A methionine on a helix of the target, a bacterial response regulatory domain-containing protein, marked this binding site. It sat among aliphatic side chains, with several acidic residues on the same helical stretch and a proline-containing loop alongside.

Target sequence: MNKTTPERILYVEDDEDIREIAQLSLEMVGGFTVLLCDSGEQALEQIGAFQPDLILLDVMMPGMDGPSTLTALRQQPEWAQTPVAFMTAKIQPQEIAAYKAMGALDVIAKPFDPIQLPEQIKAIWQLSRQPSA

The starting design, an 82-residue minibinder: DEEKKLILEQAIKLLEFIFKKTGFKVDIEYSEDGSIVTIEPYGGTPEEIMEKLKKEFNEKVLKKILKVLLKKAYKVVIEKKQ

The two are predicted to dock like this:
């Protein structure tokens, strides 16, 4: 069990090319175990078998978007406290504040840097591990 | 398009990371329109470099990076740097 880093990352992203880059980034550079889902629906179906330590949600997806996926996940007690970050091209301060108000710990800009993404995830994990507000 | 170029740039960064791990240096350039990617490794033959990459990385990782490059670039050229 790794006390300072997460091990299992769920990333929900509808674009196949972005999923391929993310898998290489998170597995090769980050050393994580990764599940890539192509939709919020797929994530809801597979999360129980996968048991993620941290969840990345693309904001803009057809059908069930990132915020809707977060809402659905939080209705399940098992996932109510699991760290979530949104992935979005829209990073203006008002938008970031709105995403954090929805319960995301952080927001990661798209396009992401595939070399830095693992470190961004570790930083979010550290935020989730702080014992006091 | 712009999305294709962004994916290509991400793949190039991953490739640079891989070469850094081998100890071989590499220059990677692409044409202004993003259609041709030129990869110029230093300090080894292509055979020596591939041997080292296979020792240090999972074959599936190497194939996936090459697949992304070939999917996005019109042409990928590997040349020995003089």
């Amino acid at each position: 069990m790794n006390k300072t880093t997460p091990e299992r990352i769920l990333y929900v992203e509808d674009d196949e090319d972005i999923r391929e880059i993310a898998q290489l980034s998170l597995e090769m550079v980050g050393g994580f175990t990764v599940l890539l889902c192509d939709s919020g629906e797929q994530a809801l179906e597979q999360i129980g078998a996968f048991q993620p330590d941290l969840i990345l949600l693309d904001v803009m997806m057809p059908g069930m978007d990132g915020p809707s996926t977060l809402t659905a996940l939080r209705q399940q007690p098992e996932w109510a406290q699991t760290p979530v970050a949104f992935m979005t091209a829209k990073i203006q301060p008002q938008e970031i504040a709105a995403y954090k108000a929805m319960g995301a710990l952080d927001v990661i800009a798209k396009p992401f840097d595939p070399i830095q993404l693992p470190e961004q995830i570790k930083a979010i994990w550290q935020l989730s591990r702080q014992p006091s507000a | 398009d712009e999305e294709k170029k962004l994916i290509l740039e991400q793949a190039i960064k991953l490739l640079e990371f891989i070469f850094k791990k081998t100890g071989f240096k590499v220059d990677i350039e692409y044409s202004e329109d993003g259609s041709i990617v030129t990869i110029e490794p230093y300090g080894g033959t292509p055979e020596e470099i591939m041997e080292k990459l296979k020792k240090e990385f999972n074959e599936k990782v190497l194939k996936k990076i090459l697949k992304v490059l070939l999917k996005k670039a019109y042409k990928v050229v590997i040349e020995k740097k003089q």

All structures and binding outcomes here were computed, and none was measured.

The binder's first helix lay across the target's I21, L24 and M28 and its loop from P111 to I115. The third helix also touched L24 and M28 and brought lysines to the target's E16 and D17. Each mutant was made from the current lead, initially the starting design, and compared with it. Changes always refer to binder positions.

The first mutant changed Q to R at position 10 and K to R at position 64. Q10 had rested against the target's I21 and P114 and hydrogen-bonded to the F112 backbone, while K64 had touched the target's L24 and hydrogen-bonded to Q23. The predicted binding verdict was strongly unfavorable. No reliable complex emerged. Arginine may have fitted poorly into the glutamine's place, but neither change was tested alone.

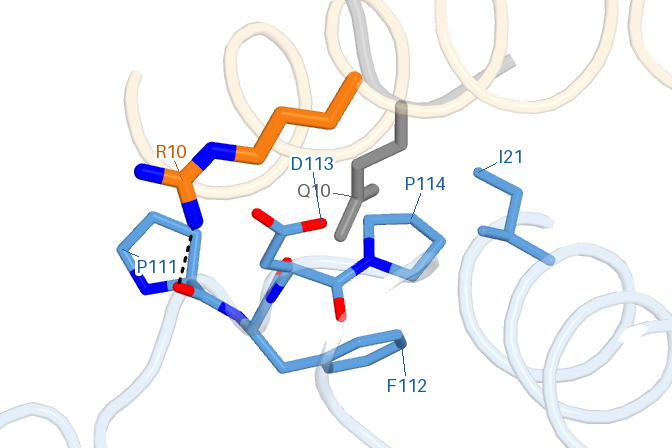
Q to R at position 10, with the old side chain gray, the new one orange, and target residues including I21, F112 and P114 blue. The close-ups each come from a single predicted structure, whose polar contacts are dashed; the text follows the consensus of the predictions, so the two can differ.

Next came L to N at position 14 and K to V at position 71. L14 had nestled among the target's I21, L24, M28 and P114, and K71 had formed salt bridges with its E16 and D17. These changes hurt predicted binding badly. The binder could not be placed with confidence, plausibly because a polar amide faced a hydrophobic patch just as a helpful charge was removed.

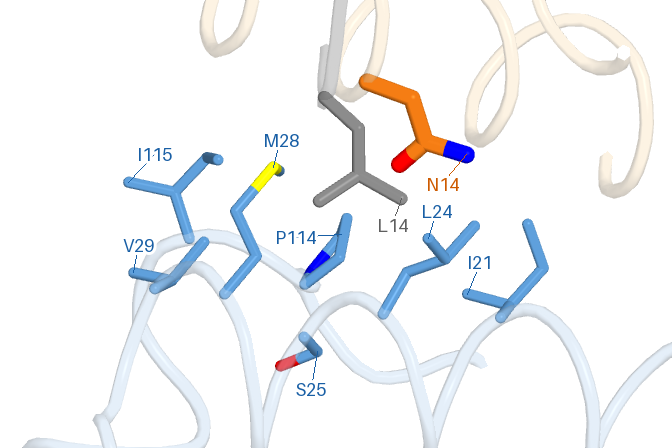
L to N at position 14, overlaid on the lead's pose, among target I21, L24, M28 and P114.

Another mutant combined I to V at position 7, F to L at position 57 and I to K at position 65. On the target, I7 had touched D17, I18 and I21, the loop residue F57 had met M28, and I65 had met L24. Together the changes strongly disfavored modelled binding. The pose was uncertain, but shrinking hydrophobic side chains and putting a charge beside the target's L24 could both have weakened the packing.

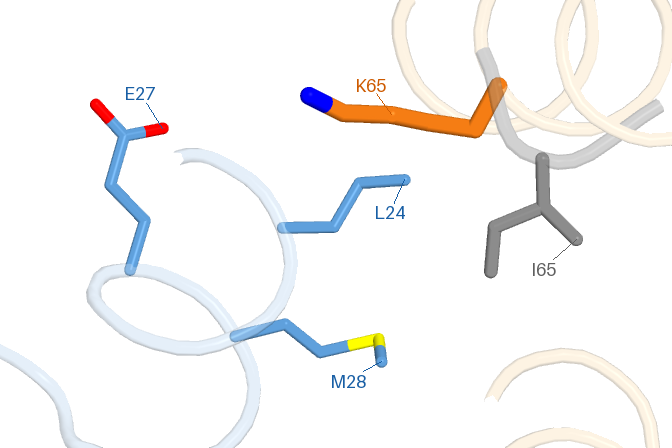
I to K at position 65, overlaid on the lead's pose, near target L24, E27 and M28.

L to Y at position 14 and K to A at position 71 revisited the leucine in the hydrophobic patch and the lysine facing the target's E16 and D17. This mutant was predicted to bind far worse. It gave no dependable pose. Tyrosine may have been too large for the leucine's space, although the lysine's charge was again lost at the same time.

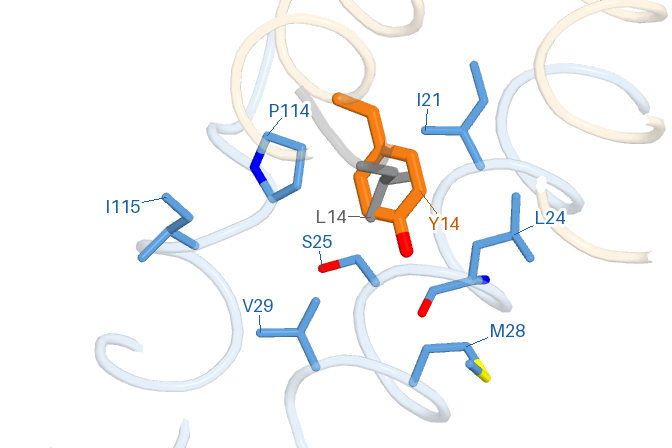
L to Y at position 14 among target I21, L24, M28 and P114.

I to F at position 7, Q to D at position 10 and K to A at position 64 replaced side chains that had met the target's I18, F112 backbone and Q23, respectively. With these in the binder, expected affinity fell steeply. No contacts could be trusted. Aspartate is shorter than glutamine and lacks its hydrogen-bond donor, so a lost link to the backbone was one possible cause.

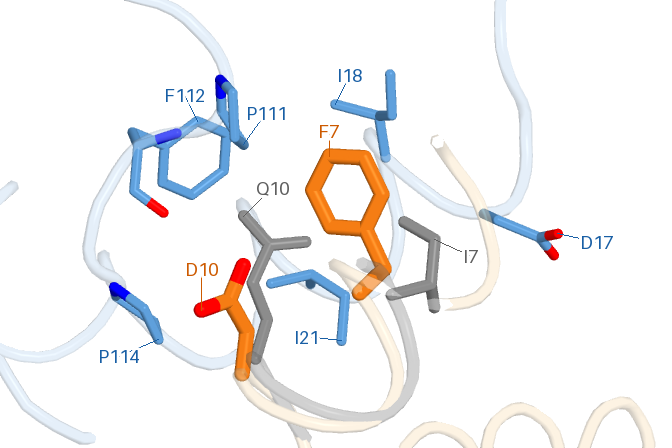
I to F at position 7 and Q to D at position 10, with target D17, I18, I21 and F112.

Q to Y at position 10 was paired with I to Y at position 18. The glutamine had engaged the target's loop, and the isoleucine had leaned on its M28. For this pair, the computed verdict was unfavorable. Y10 kept the glutamine's contacts, including the hydrogen bond, and added packing against the target's F112, while Y18 still reached M28. The binder's K64 lost its bond to the target's Q23, so the larger rings may have shifted the fit.

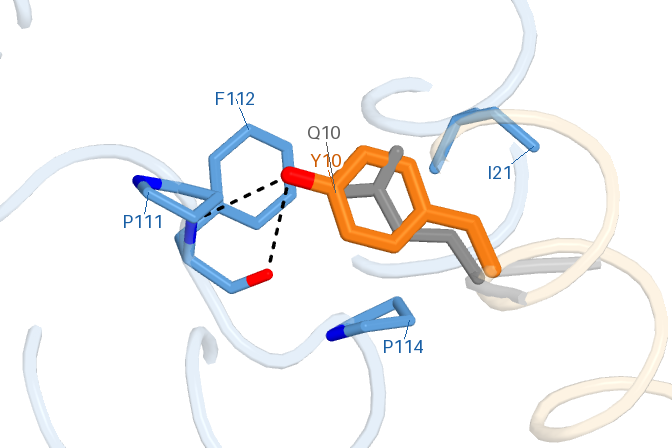
Q to Y at position 10 beside target I21, P111, F112 and P114.

The next mutant carried Q to T at position 10, L to I at position 14 and K to W at position 64. The old residues had together covered the target's I21, L24, M28 and P114. The combination did great harm to predicted binding. No convincing arrangement was found. Threonine and isoleucine branch close to the backbone and may have lacked the right reach, though the bulky tryptophan was also a suspect.

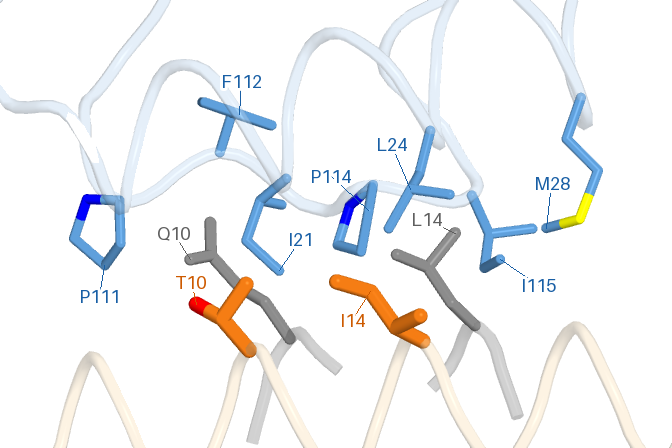
L to I at position 14 and Q to T at position 10, overlaid on the lead's pose, with target I21, M28, F112 and P114.

I to H at position 7, K to Y at position 13 and I to M at position 65 followed. K13 had formed a salt bridge with the target's D113 and touched P114, while the isoleucines had met the target's helix. These changes weighed heavily against binding in the model. The binder's placement was unresolved. A polar histidine against the target's I18 and I21 was a plausible liability.

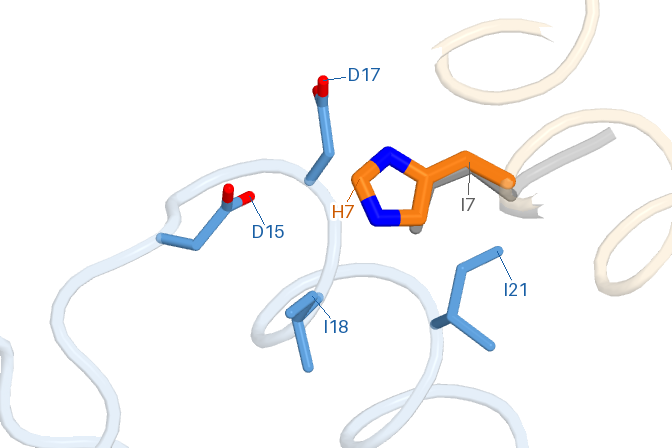
I to H at position 7 near target D15, D17, I18 and I21.

L to Y at position 6, K to R at position 13 and K to N at position 64 altered residues that had contacted the target's P111, its D113 and P114, and its Q23 and L24, respectively. The mutant was expected to bind much worse. Without a trustworthy structure the cause stayed unclear, although asparagine may have been too short to cover the target's L24.

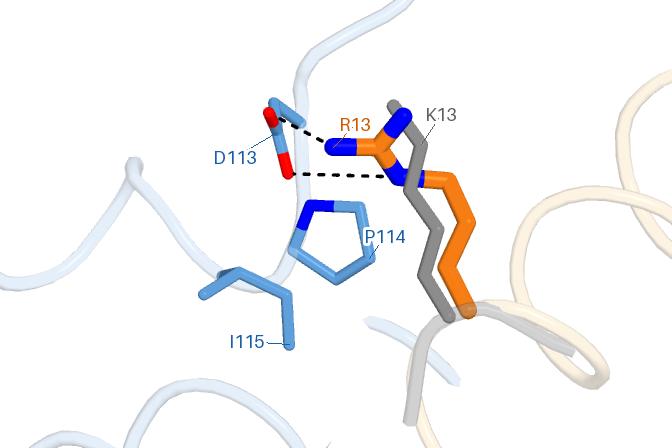
K to R at position 13 beside target D113, P114 and I115.

F to Y at position 17 came with K to R at position 64. F17 had lain against the target's M28, V29 and I115, and K64 against its Q23 and L24. With both in place, predicted affinity rose, and this mutant became the current lead. Y17 kept the ring's contacts. R64 still covered the target's L24 and traded the Q23 hydrogen bond for salt bridges with E20 and E27, while the binder's K71 gained packing against the target's D17. Arginine's broad charged group probably suited the acidic helix, though tyrosine may have contributed. This also pointed to position 10 as the first mutant's likelier problem.

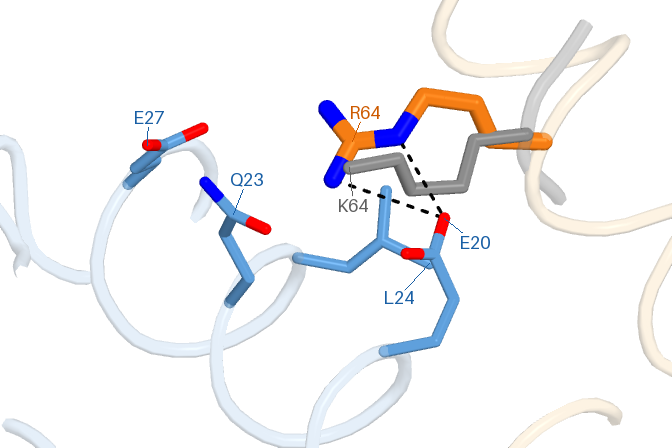
K to R at position 64 with target E20, Q23, L24 and E27.

K to L at position 13 and I to L at position 78 changed the partner of the target's D113 and a strand residue with no consistent target contact. The predicted verdict was neutral, and the lead was kept. L13 gave up the salt bridge but still touched the target's P114, suggesting that the charge pair was dispensable.

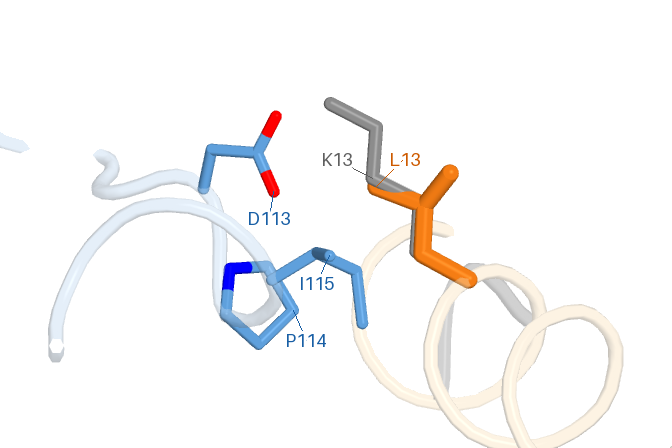
K to L at position 13 beside target D113, P114 and I115.

E to R at position 3 reversed a negative charge near the target's D15, and I to F at position 18 enlarged a residue touching its M28. The pair hurt modelled binding. R3 formed a salt bridge with D15 and F18 reached M28, but the binder's L14, Y17 and F57 all lost contact with that methionine. The ring probably disturbed the packing there, outweighing the new charge pair.

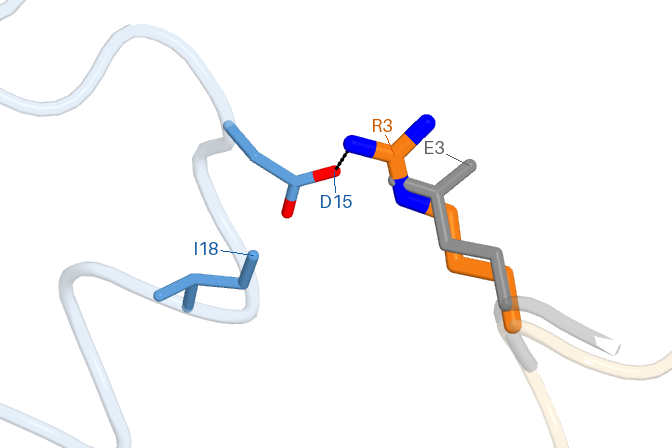
E to R at position 3 near target D15 and I18.

L to D at position 6 and K to V at position 71 replaced the leucine on the target's P111 and the lysine paired with its E16 and D17. These changes were computed to disfavor binding. D6 still touched P111, whereas V71 made no lasting contact. Some added packing by the binder's I7 and R64 did not compensate. The lost salt bridges were the likeliest cause, though an extra acid near an acidic target may also have mattered.

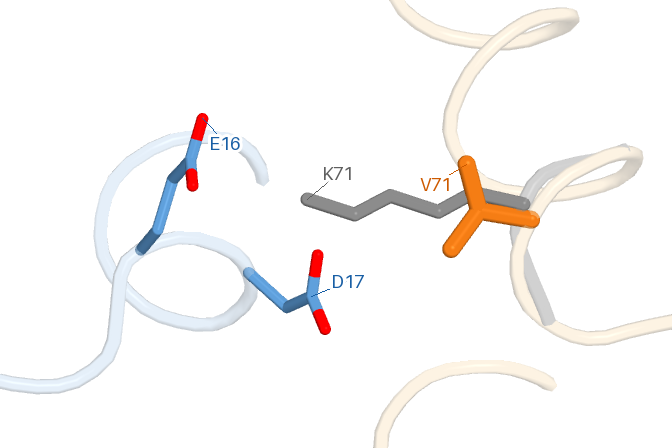
K to V at position 71 with target E16 and D17.

K to L at position 5, K to L at position 13 and Y to K at position 74 were then combined. Only K13 had engaged the target steadily, at D113 and P114. This mutant was predicted to bind better and became the current lead. L13 retained the P114 contact, while L5 in the first helix and K74 in a loop stayed out of the interface. Leucine at position 13 had already appeared in a neutral mutant, and the contacts did not explain the gain.

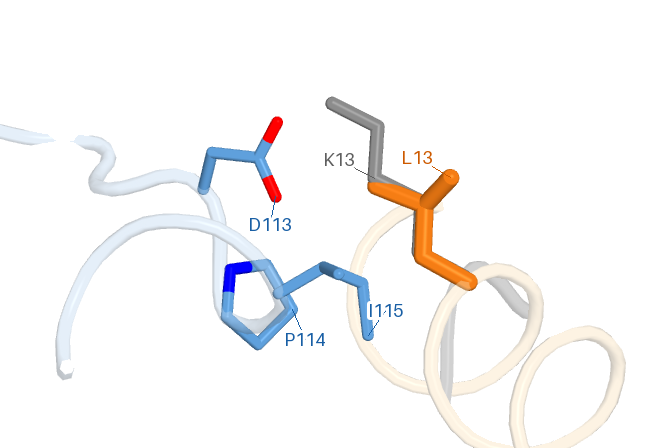
K to L at position 13, shown with target D113, P114 and I115.

N to A at position 58 changed a loop residue outside the interface, and K to Y at position 72 replaced a salt-bridge partner of the target's D17. With these introduced, computed affinity fell. Y72 touched D17 and hydrogen-bonded to it. The binder's V68 gained the target's I21, but V61 lost the target's M28 and R64 its bridge to E27. Weaker charge pairing or looser packing around the methionine may have been responsible.

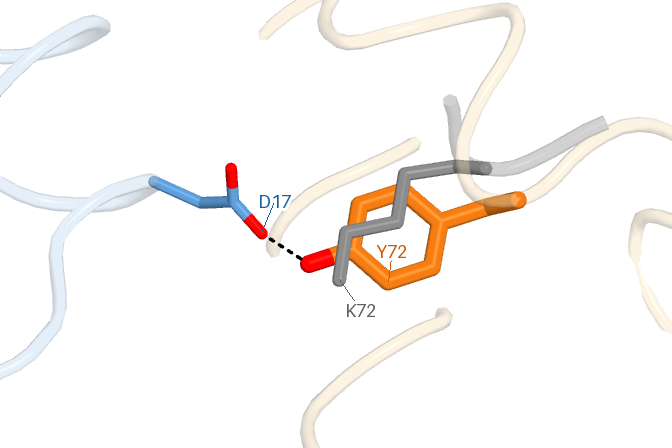
K to Y at position 72 beside target D17.

Another mutant made L to V at position 14, Y to M at position 17 and V to H at position 68. L14 and Y17 had flanked the target's M28, and V68 had rested on its E20. The modelled verdict was sharply unfavorable. No credible pose remained. Shortening the leucine and removing the ring probably left the hydrophobic patch poorly covered, though the histidine's share was unknown.

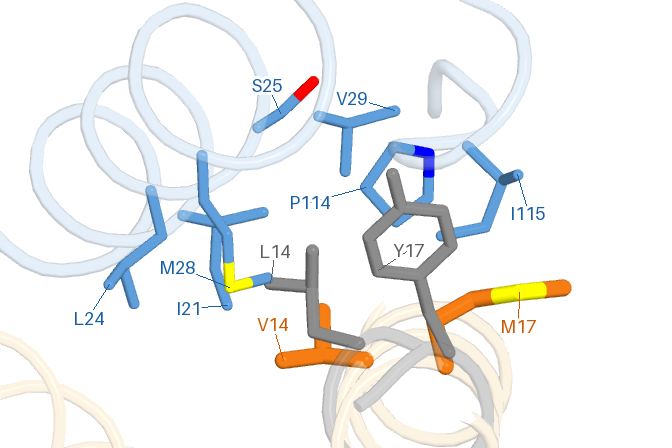
L to V at position 14 and Y to M at position 17, overlaid on the lead's pose, with target L24, M28, V29 and I115.

E to Y at position 3, V to L at position 68 and K to Y at position 72 came together. E3 had no stable contact in this lead, while V68 and K72 had met the target's E20 and D17. The changes were neutral for predicted binding and were not kept. Y3 and Y72 hydrogen-bonded to the target's D15 and D17, respectively, and L68 spread over its D17, E20 and I21. Those gains may have been offset by lost salt bridges to the target's E16 and E27 and by the binder's I7 leaving the target's I18.

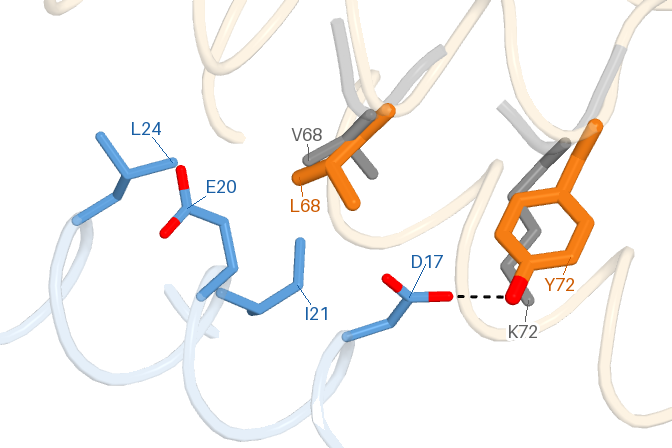
V to L at position 68 and K to Y at position 72, with target D17, E20, I21 and L24.

I to L at position 7 and K to T at position 72 both altered neighbors of the target's D17, and I7 had also touched its I18 and I21. Their influence on modelled binding was neutral, so the lead stood. L7 kept D17 and I18 but left I21, which the binder's V68 picked up. T72 disengaged, and the bridges to the target's E16 and E27 were lost. The lysine at position 72 thus appeared replaceable.

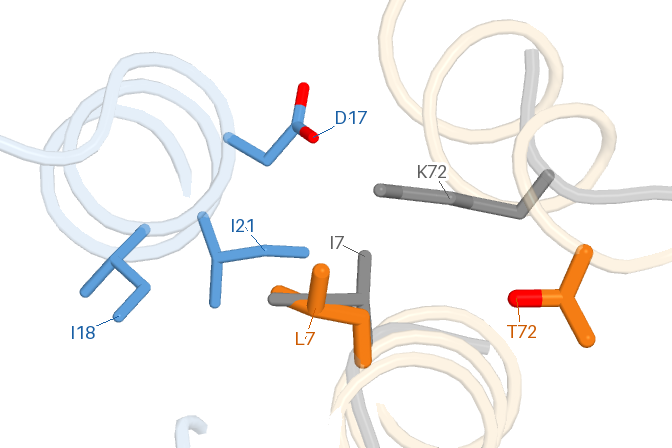
I to L at position 7 and K to T at position 72, with target D17, I18 and I21.

L to N at position 6 was paired with I to A at position 28. L6 had touched the target's P111, while the binder's I28, in its first strand, had no regular target contact. The mutant was predicted to bind better and became the current lead. N6 still lay against P111 and A28 gained no contact, so the interface offered no clear explanation, and neither change could be credited alone.

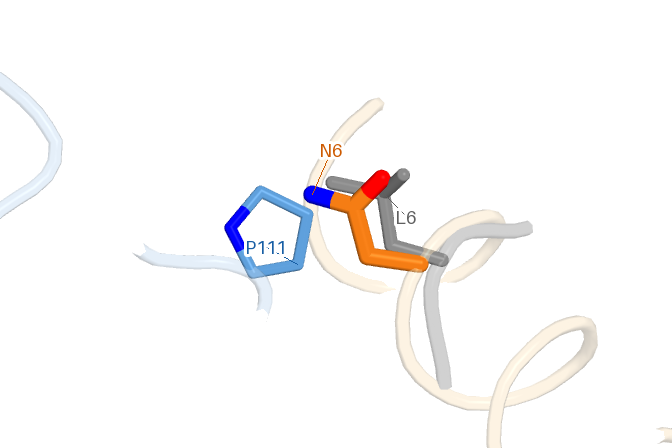
L to N at position 6 beside target P111.

That lead was the best design overall, with a confidently modelled interface and far better predicted binding than the start. It carried K to L at position 5, L to N at position 6, K to L at position 13, F to Y at position 17, I to A at position 28, K to R at position 64 and Y to K at position 74.

Final sequence: DEEKLNILEQAILLLEYIFKKTGFKVDAEYSEDGSIVTIEPYGGTPEEIMEKLKKEFNEKVLKRILKVLLKKAKKVVIEKKQ

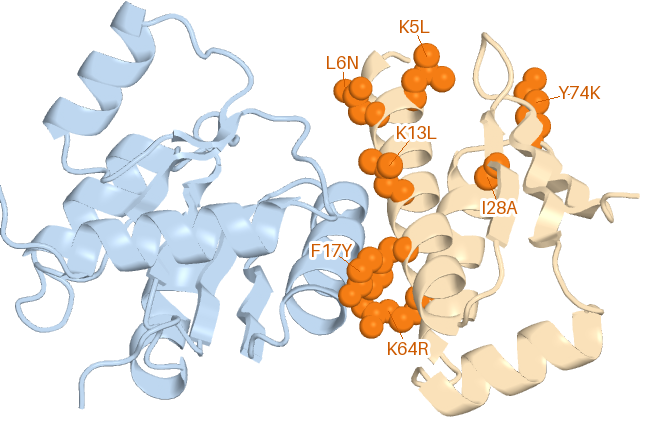
The final complex, with the target pale blue, the binder pale orange and the side chains that differ from the start as orange spheres.

The predictions favored a closely fitted hydrophobic face over the target's I21, L24, M28 and P114. On the binder, that meant isoleucine or leucine at position 7, leucine at 14, an aromatic ring at 17 and isoleucine at 18, with F57 and V61 completing the packing around the methionine. Glutamine at 10 supplied the hydrogen bond to the target's F112 backbone. Along the acidic helix, the predictions favored arginine at 64 for the target's E20 and lysine at 71 for its E16 and D17. Binder positions 6, 13 and 72 were more forgiving.

The predictions argued against replacing the binder's Q10 or L14, putting an aromatic ring at position 18, or removing the charge at 71. Every mutant that did so fared worse, although each also carried other changes. A new salt bridge at the edge was not enough when the packing around the target's M28 gave way.